The starting design is an antibody Fv directed at a bacterial anti-sigma factor antagonist. In the model, its VH domain meets a loop of the target, while VL lies across a neighboring helical surface and reaches the adjacent loop and strand. Nothing here has been measured: the structures are computed, and every binding outcome is inferred from them.

Target sequence: MMFSKTVEGDAIRIEISGQLDSMTAPELRPSFEALLQENPKRIVLDLSGLRLIDSSGVGAIVSLFKQVRAAGGAFEVVGVQGQPRSIFQVLRLDRVFNIA

Starting design: VH: DVQLQESGPSLVKPSQTLSLTCSVTGDSVTSDYWSWIRKFPGNRLEYMGYVSKSGSTYYNPSLKSRISITRDTSKNQYYLDLNSVTTEDTATYYCANFDLDYWGQGTLVTVSA VL: DIVLTQSPATLSVTPGNSVSLSCRASQSVLISLHWYQQKSHESPRLLIKYASERESGIPSRFRGRGRGTRFRLSINSVETEDFGMYFCQQAFTRLFTFGGGTKLEIK

The predicted pose of the binder on its target:
């Protein structure tokens, strides 16, 4: 699992790749906490490199989404494909995250 | 189109290392995750592990560090090494991509004294 | 590990009749369940991905359904080319696992 952060204009782009599951989701917690301390105006979560996600991974992303939105920020998910796309569709999160 | 081809010995003695090569054509070995799967006599399939786009690996815990998956980007190949084999490692070995929609033809490896 | 149990182990059918194959998972895999066909001396061929999505080039007589722990593969009007082994595979967890297979044979 790899995490990267890039400032792109008025947005912060977050990339997560590999596998996001109960073994790796806890590794994101410090990074997500640091990101939230910045009080970001807009987050673009790029999941184009994500190959597998489970319920723990979904929970981490949903938690971040809720906290960004509660602080008044915008949040979108891009690039999701394969197994993660099917999971988001089954859980009806594709509309919530504005996934095409 | 992606094509995968296994190569290596068909007979390996117990306690030796089983070494196989997968040649990839139609895609770069750095553009996807690449898998090894084996099929035992009696039709049981076992996922063995993968090498990722970055070169990191995942291995089936049942293989308990006997397994190594590596790659050579200049040859567009990736490899399976399985150490300390026994007759229970007799199987048909397949290379495949991560999504398991492209498979090699398979190669039978017999472990016998 | 997620255990996939396929039933029946063998299914004998006269060409032209329809069949249904079962795959049961030991815990929920949502829809991350795939079906493969393997004929003698061939590699596995992906038929259905994500429980119900036919792979490109797969005849419409193959249909998958299910969610969670119970999945079925249906073949309407079995053709002689359909005989062989059928496997389910889960891709919900990091360690992919396969069912034990169902052999489809001529009656």
């Amino acid at each position: 699992m790899m995490f990267s952060k890039t400032v792109e204009g008025d947005a912060i782009r977050i990339e997560i790749s590999g596998q996001l599951d109960s073994m790796t989701a806890p590794e994101l917690r410090p990074s997500f906490e640091a990101l939230l301390q910045e009080n970001p105006k807009r987050i673009v979560l790029d999941l184009s490199g994500l190959r597998l996600i489970d319920s723990s991974g979904v929970g981490a992303i949903v938690s971040l989404f809720k906290q960004v939105r509660a602080a008044g920020g915008a949040f979108e998910v891009v690039g999701v494909q394969g197994q993660p796309r099917s999971i988001f569709q089954v859980l009806r999160l594709d509309r919530v995250f504005n996934i095409a | 189109d992606v094509q995968l081809q296994e190569s290596g010995p068909s007979l390996v003695k117990p306690s030796q290392t089983l070494s196989l090569t997968c040649s990839v054509t139609g895609d770069s070995v750095t553009s996807d995750y690449w898998s090894w799967i084996r099929k035992f006599p009696g039709n049981r399939l076992e996922y063995m592990g993968y090498v990722s786009k970055s070169g990191s690996t995942y291995y089936n815990p049942s293989l308990k560090s006997r397994i190594s998956i590596t790659r050579d980007t200049s040859k567009n190949q990736y490899y399976l090494d399985l150490n300390s084999v026994t007759t229970e490692d007799t199987a048909t070995y397949y290379c495949a991509n991560f999504d398991l929609d492209y498979w090699g033809q398979g190669t039978l490896v017999t472990v016998s004294a | 590990d997620i255990v996939l149990t396929q039933s029946p182990a063998t299914l004998s059918v006269t060409p032209g009749n329809s069949v249904s194959l079962s795959c049961r998972a030991s815990q929920s895999v949502l829809i991350s369940l795939h079906w493969y066909q393997q004929k003698s001396h061939e590699s596995p061929r992906l038929l259905i991905k994500y429980a119900s999505e036919r792979e490109s080039g797969i005849p419409s007589r193959f249909r998958g359904r299910g969610r969670g722990t119970r999945f079925r593969l249906s073949i309407n009007s079995v053709e002689t080319e359909d005989f062989g082994m059928y496997f389910c595979q889960q891709a919900f967890t990091r360690l992919f696992t396969f069912g034990g297979g169902t052999k489809l044979e001529i009656k």

Residues are numbered sequentially along each chain, without an antibody numbering scheme. Binder residues are marked VH or VL, and all others belong to the target.

VH surrounds the target's Arg51, with VH Asp32 and VH Asp99 forming salt bridges to it and VH Tyr33 and VH Phe98 lying against it. VH Tyr50 hydrogen-bonds to Gln19. On the helical surface, VL Leu30 contacts Ile87, and VL Ile31 contacts Ser86 and Val90. VL Tyr50 covers Gly82, Gln83 and Ser86 and hydrogen-bonds to the Gln83 backbone. In CDR-L3, the backbone of VL Ala91 also bonds to Gln83, VL Phe92 rests on Asp54 and Ile87, and VL Arg94 reaches Gln19 and Asp21.

After VL R94K, the binder is predicted to hold on to the target far more loosely than the starting design does. The arginine lies along Gln19, hydrogen-bonds to it and pairs with Asp21, whereas the lysine mutant cannot be placed on the target with confidence. Lysine keeps the positive charge, so the loss may reflect the shorter reach of its side chain or the absence of the flat guanidinium group.

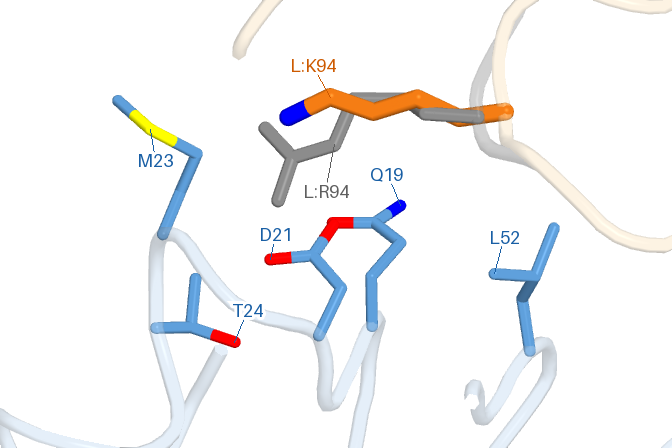
VL R94K near Gln19 and Asp21, with the old side chain in gray, the new one in orange and the target's residues in blue. The close-ups each come from a single predicted structure, whose polar contacts are dashed; some don't hold up in repeat predictions, and the text doesn't count them.

Once VH F98I is made, the binder is expected to grip the target far more loosely than the starting design does. VH Phe98, in CDR-H3, sits against Arg51, and with isoleucine no reliable complex emerges. An aromatic ring offers an arginine a broad face and the possibility of a cation–π interaction. A branched aliphatic side chain offers neither, which suggests that hydrophobicity alone is insufficient here.

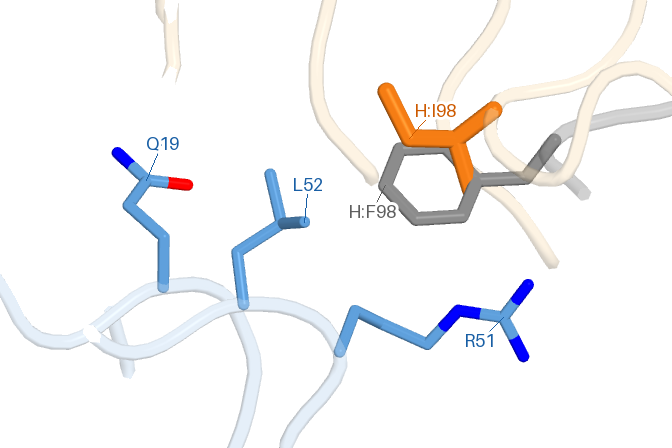
VH F98I beside Gln19, Arg51 and Leu52.

When introduced together, VH Y33F, VL Y50R and VL F96V severely impair predicted binding, and the mutant has no well-defined pose. The substitutions remove a hydroxyl near Arg51, replace the ring covering Gly82, Gln83 and Ser86 with a flexible cation, and shrink a CDR-L3 residue that only grazes Leu52. This mutant cannot show how the loss divides among them.

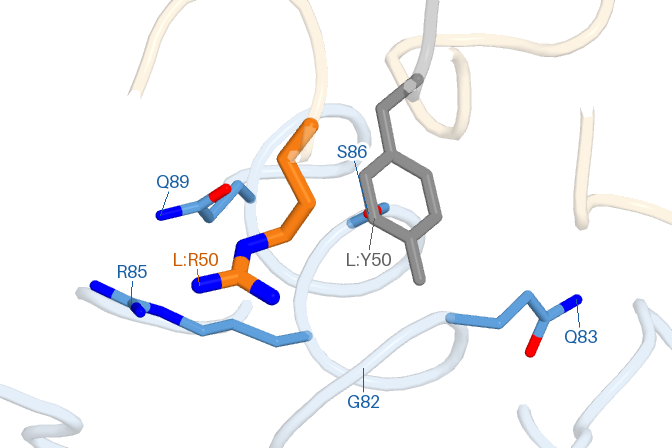
VL Y50R near Gly82, Gln83, Arg85 and Ser86.

After VH F98E, the modelled binder holds on to the target far more loosely than the starting design does. The ring contact with Arg51 is removed, and the complex is again uncertain. Glutamate could in principle pair with the arginine, but VH Asp32 and VH Asp99 already do so, and another carboxylate may crowd the site with negative charge. The failure of both isoleucine and glutamate points to a need for the ring itself.

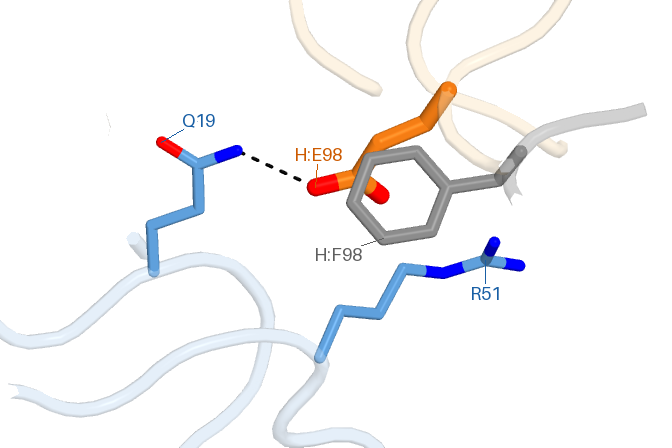
VH F98E beside Gln19 and Arg51.

Once VH Y33F is made on its own, the binder is predicted to grip the target more loosely than the starting design does, though the drop is smaller than in the triple mutant. VH Tyr33, in CDR-H1, leans on Arg51, and the phenylalanine version yields no dependable pose. Only the hydroxyl is removed, and it makes no apparent hydrogen bond to the target, so the contacts leave the loss unexplained.

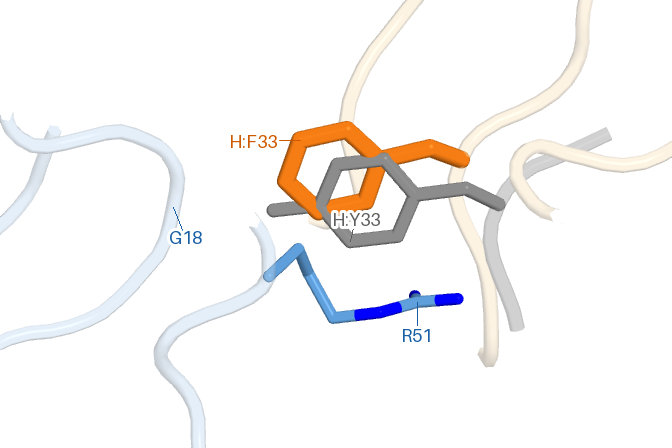
VH Y33F beside Gly18 and Arg51.

When introduced into the starting design, VL S32A improves predicted binding, and this mutant becomes the best design so far. The CDR-L1 serine brushes Gln83, Ser86 and Ile87, while the alanine brushes only Ile87. No new contact accounts for the gain. One possibility is that a methyl group suits the nonpolar surroundings of Ile87 better than a hydroxyl that has no partner on the target.

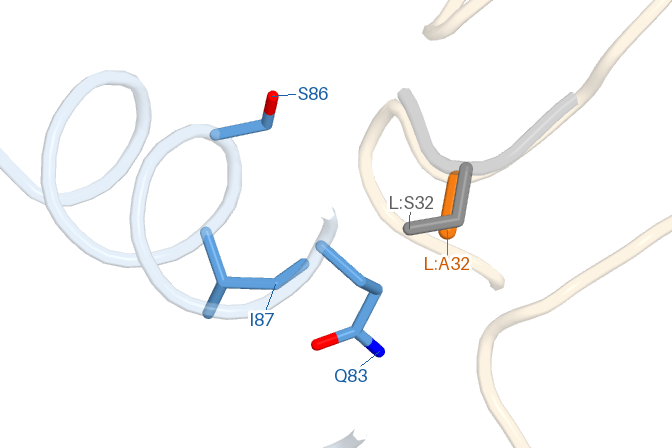
VL S32A near Gln83, Ser86 and Ile87.

After VH Y33Q, VH Y50F and VL L30E are added to that design, the binder is expected to hold on to the target far more loosely, and its placement becomes unreliable. The ring at VH position 33 is lost from Arg51, and VH position 50 loses the hydroxyl available for bonding to Gln19. A charge also replaces VL Leu30, which in the best design so far nestles against Ile87, Val90 and Leu91. Each change is plausibly costly, but their effects cannot be separated.

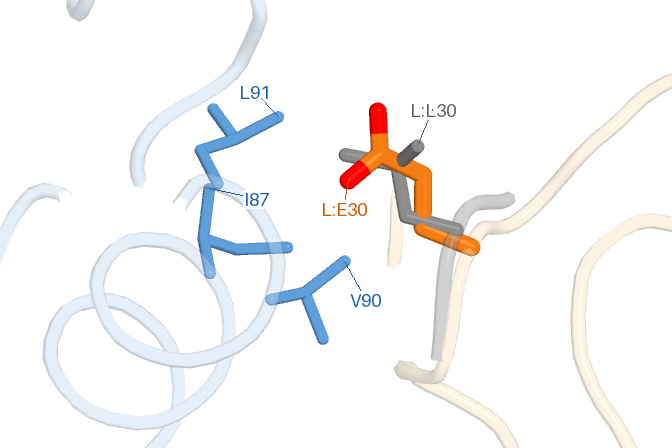
VL L30E beside Ile87, Val90 and Leu91.

Once VH Y33R is made, the predicted grip on the target is far looser than that of the best design so far. The tyrosine contact with Arg51 is given up, and no credible pose replaces it. Repulsion between the new arginine and Arg51 may contribute. Since even phenylalanine falls short here, the position appears to favor the complete tyrosine side chain.

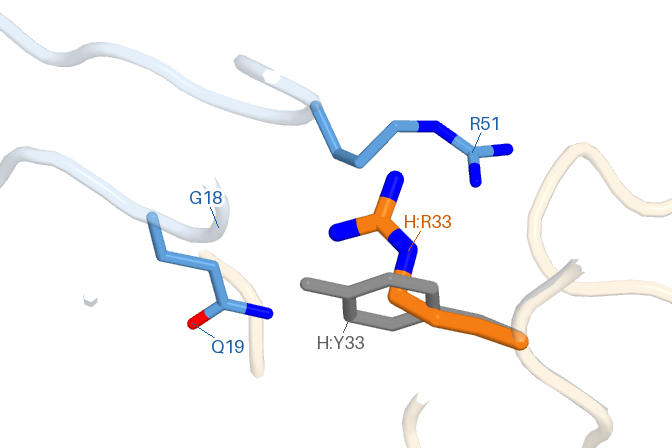
VH Y33R, laid onto the earlier design's pose, near Gly18, Gln19 and Arg51.

When introduced into the best design so far, VL T93L has essentially no effect on predicted binding and is not carried forward. The CDR-L3 threonine lightly touches Leu52, and the leucine extends this faint contact to Asp54. Elsewhere, the framework residue VL Arg67 gains a hydrogen bond to the Val90 backbone, while VL Arg94 loses its hydrogen bond to Gln19. These shifts may cancel, and the position evidently has room for a larger nonpolar side chain.

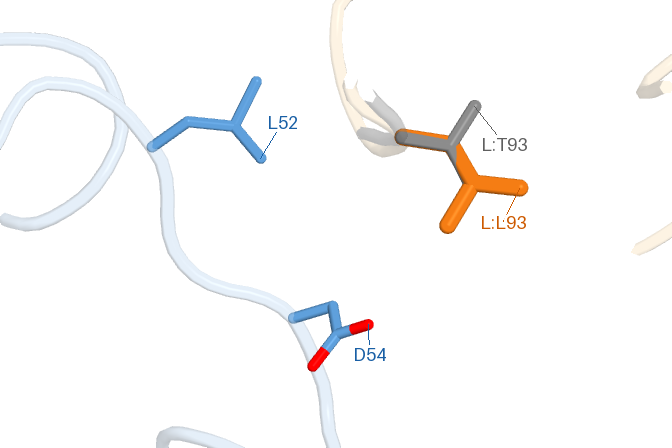
VL T93L beside Leu52 and Asp54.

After VL L30F, VL I31F and VL A32S, the binder is predicted to hold on to the target far more loosely than the best design so far, with no trustworthy pose. Rings replace the aliphatic side chains that fit against Ser86, Ile87, Val90 and Leu91, and the earlier alanine substitution is undone. The starting design docks with serine at that position, so the reversion is unlikely to explain everything. The adjacent phenylalanines may be too bulky for the helix surface, although neither is tested alone.

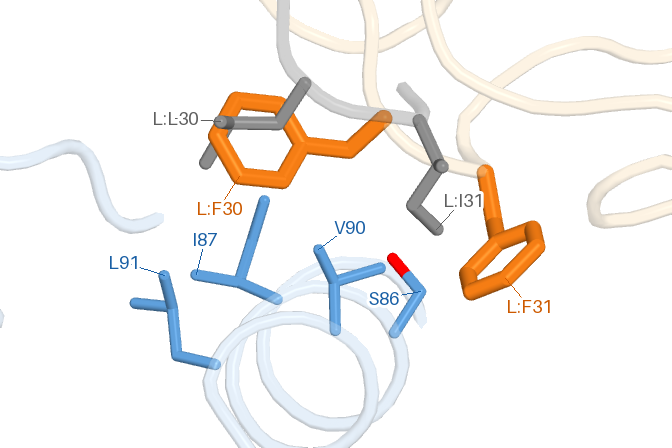
VL L30F and VL I31F near Ser86, Ile87, Val90 and Leu91.

Once VL F92W is made, the binder is expected to grip the target more loosely than the best design so far does. Tryptophan keeps the phenylalanine's contacts with Asp54 and Ile87 but adds none of its own. VH Phe98 now reaches Leu52, and VL Arg94 loses its hydrogen bond to Gln19. That bond is also lost without penalty in the VL T93L mutant, so a poorer fit of the larger ring may be the better explanation.

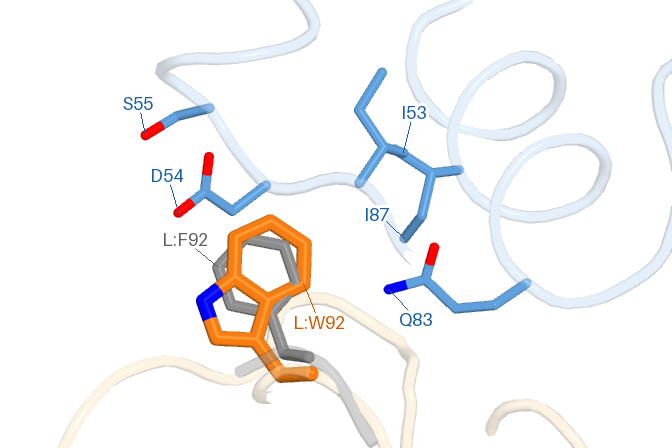
VL F92W near Asp54, Gln83 and Ile87.

When introduced into the best design so far, VL L30N greatly impairs predicted binding. Leucine fits against Ile87, Val90 and Leu91, whereas the asparagine mutant lacks a convincing pose. The side chains are similar in size, which implicates polarity: an amide pressed against this hydrophobic patch would shed water with few hydrogen bonds in return.

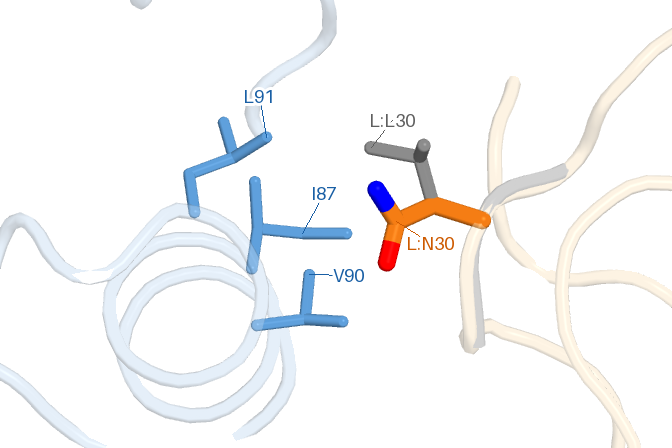
VL L30N, laid onto the earlier design's pose, beside Ile87, Val90 and Leu91.

After VL I31V, the modelled binder holds on to the target more tightly than the best design so far, and this mutant takes its place, retaining VL S32A. Valine meets Ser86 and Val90 just as isoleucine does, so the contacts do not explain the improvement. A side chain that is one carbon shorter but still β-branched and nonpolar may let CDR-L1 settle more comfortably on the helix.

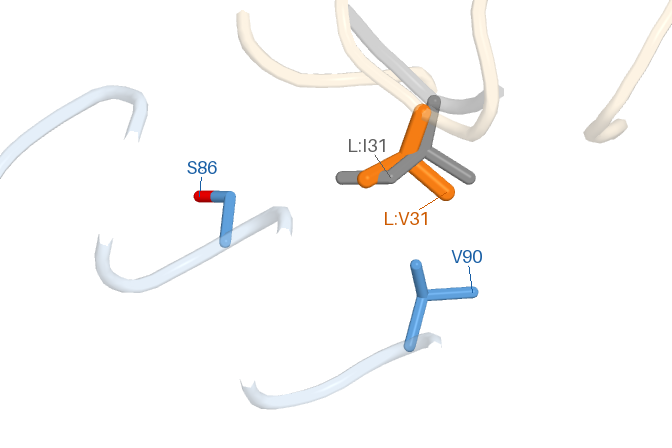
VL I31V beside Ser86 and Val90.

Once VH D99V, VL L30P and VL A91Y are made, the binder is predicted to grip the target far more loosely than the best design so far, and it cannot be docked with any certainty. Valine abolishes the salt bridge from CDR-H3 to Arg51. Proline removes the leucine from the hydrophobic patch and constrains CDR-L1, and tyrosine adds bulk where the VL Ala91 backbone bonds to Gln83. Any of these could be responsible.

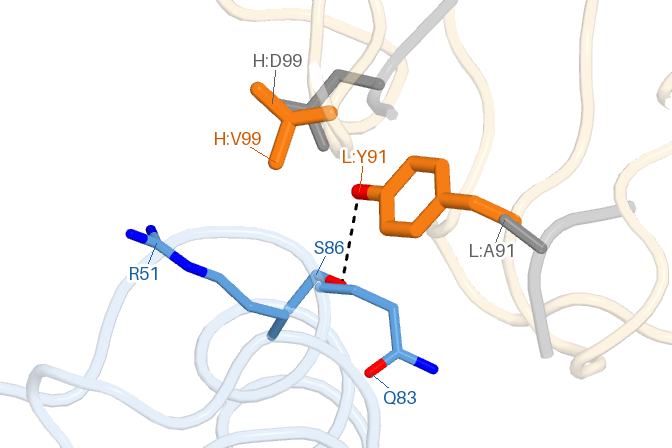
VL A91Y and VH D99V near Arg51, Gln83 and Ser86.

When introduced together, VL L30I, VL F92L and VL T93L improve predicted binding over the best design so far, and all are kept. VL Ile30 retains the contact with Ile87 but gives up Val90 and Leu91. VL Leu92 leaves Ile87, stays on Asp54 and gains a backbone hydrogen bond to Gln83, while VL Leu93 now rests firmly on Asp54. VH Phe98 extends to Leu52, and VL Arg94 loses both its salt bridge with Asp21 and a contact with Met23, so neither appears essential in this setting. The smaller residue at VL position 92 may allow CDR-L3 to seat more closely. No single substitution can be credited, however, and VL T93L alone is neutral in an earlier background.

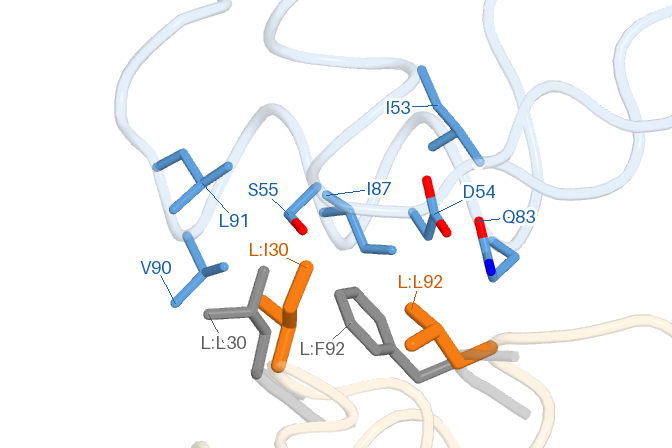
VL F92L and VL L30I near Asp54, Gln83, Ile87, Val90 and Leu91.

This mutant is the best design overall, with a confidently modelled interface and far stronger predicted binding than the starting design. It carries L30I, I31V, S32A, F92L and T93L, all in VL.

Final design: VH: DVQLQESGPSLVKPSQTLSLTCSVTGDSVTSDYWSWIRKFPGNRLEYMGYVSKSGSTYYNPSLKSRISITRDTSKNQYYLDLNSVTTEDTATYYCANFDLDYWGQGTLVTVSA VL: DIVLTQSPATLSVTPGNSVSLSCRASQSVIVALHWYQQKSHESPRLLIKYASERESGIPSRFRGRGRGTRFRLSINSVETEDFGMYFCQQALLRLFTFGGGTKLEIK

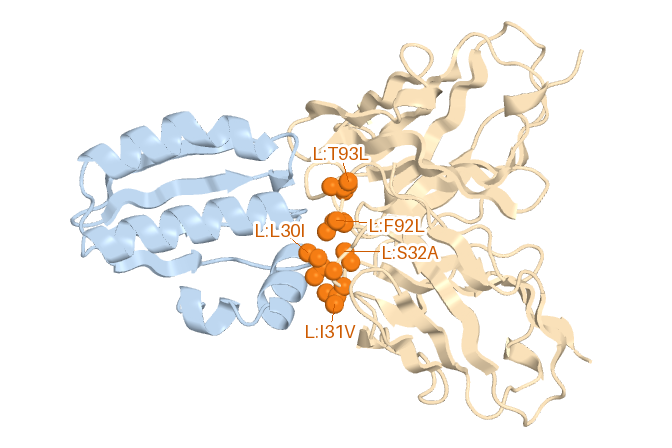
The whole final complex, with the target in pale blue, the binder in pale orange and the side chains that differ from the start as orange spheres.

The predictions favor a binder that encloses Arg51 with aromatic and acidic side chains: tyrosine at VH 33, phenylalanine at VH 98, and the aspartates retained at VH 32 and VH 99. On the helix bearing Ser86, Ile87 and Val90, they favor compact nonpolar residues, namely isoleucine or leucine at VL 30, valine at VL 31 and alanine at VL 32. Gln83 is held by VL Tyr50 and the backbone of VL 91 and VL 92. Leucines at VL 92 and VL 93 cover Asp54, VL Phe96 meets Leu52, and arginine is preferred to lysine at VL 94 beside Gln19. The predictions argue against replacing either ring at Arg51, placing a polar side chain at VL 30, or enlarging VL 92. Less certainly, because the evidence comes from combined substitutions, they also disfavor aromatic bulk at VL 30 and VL 31.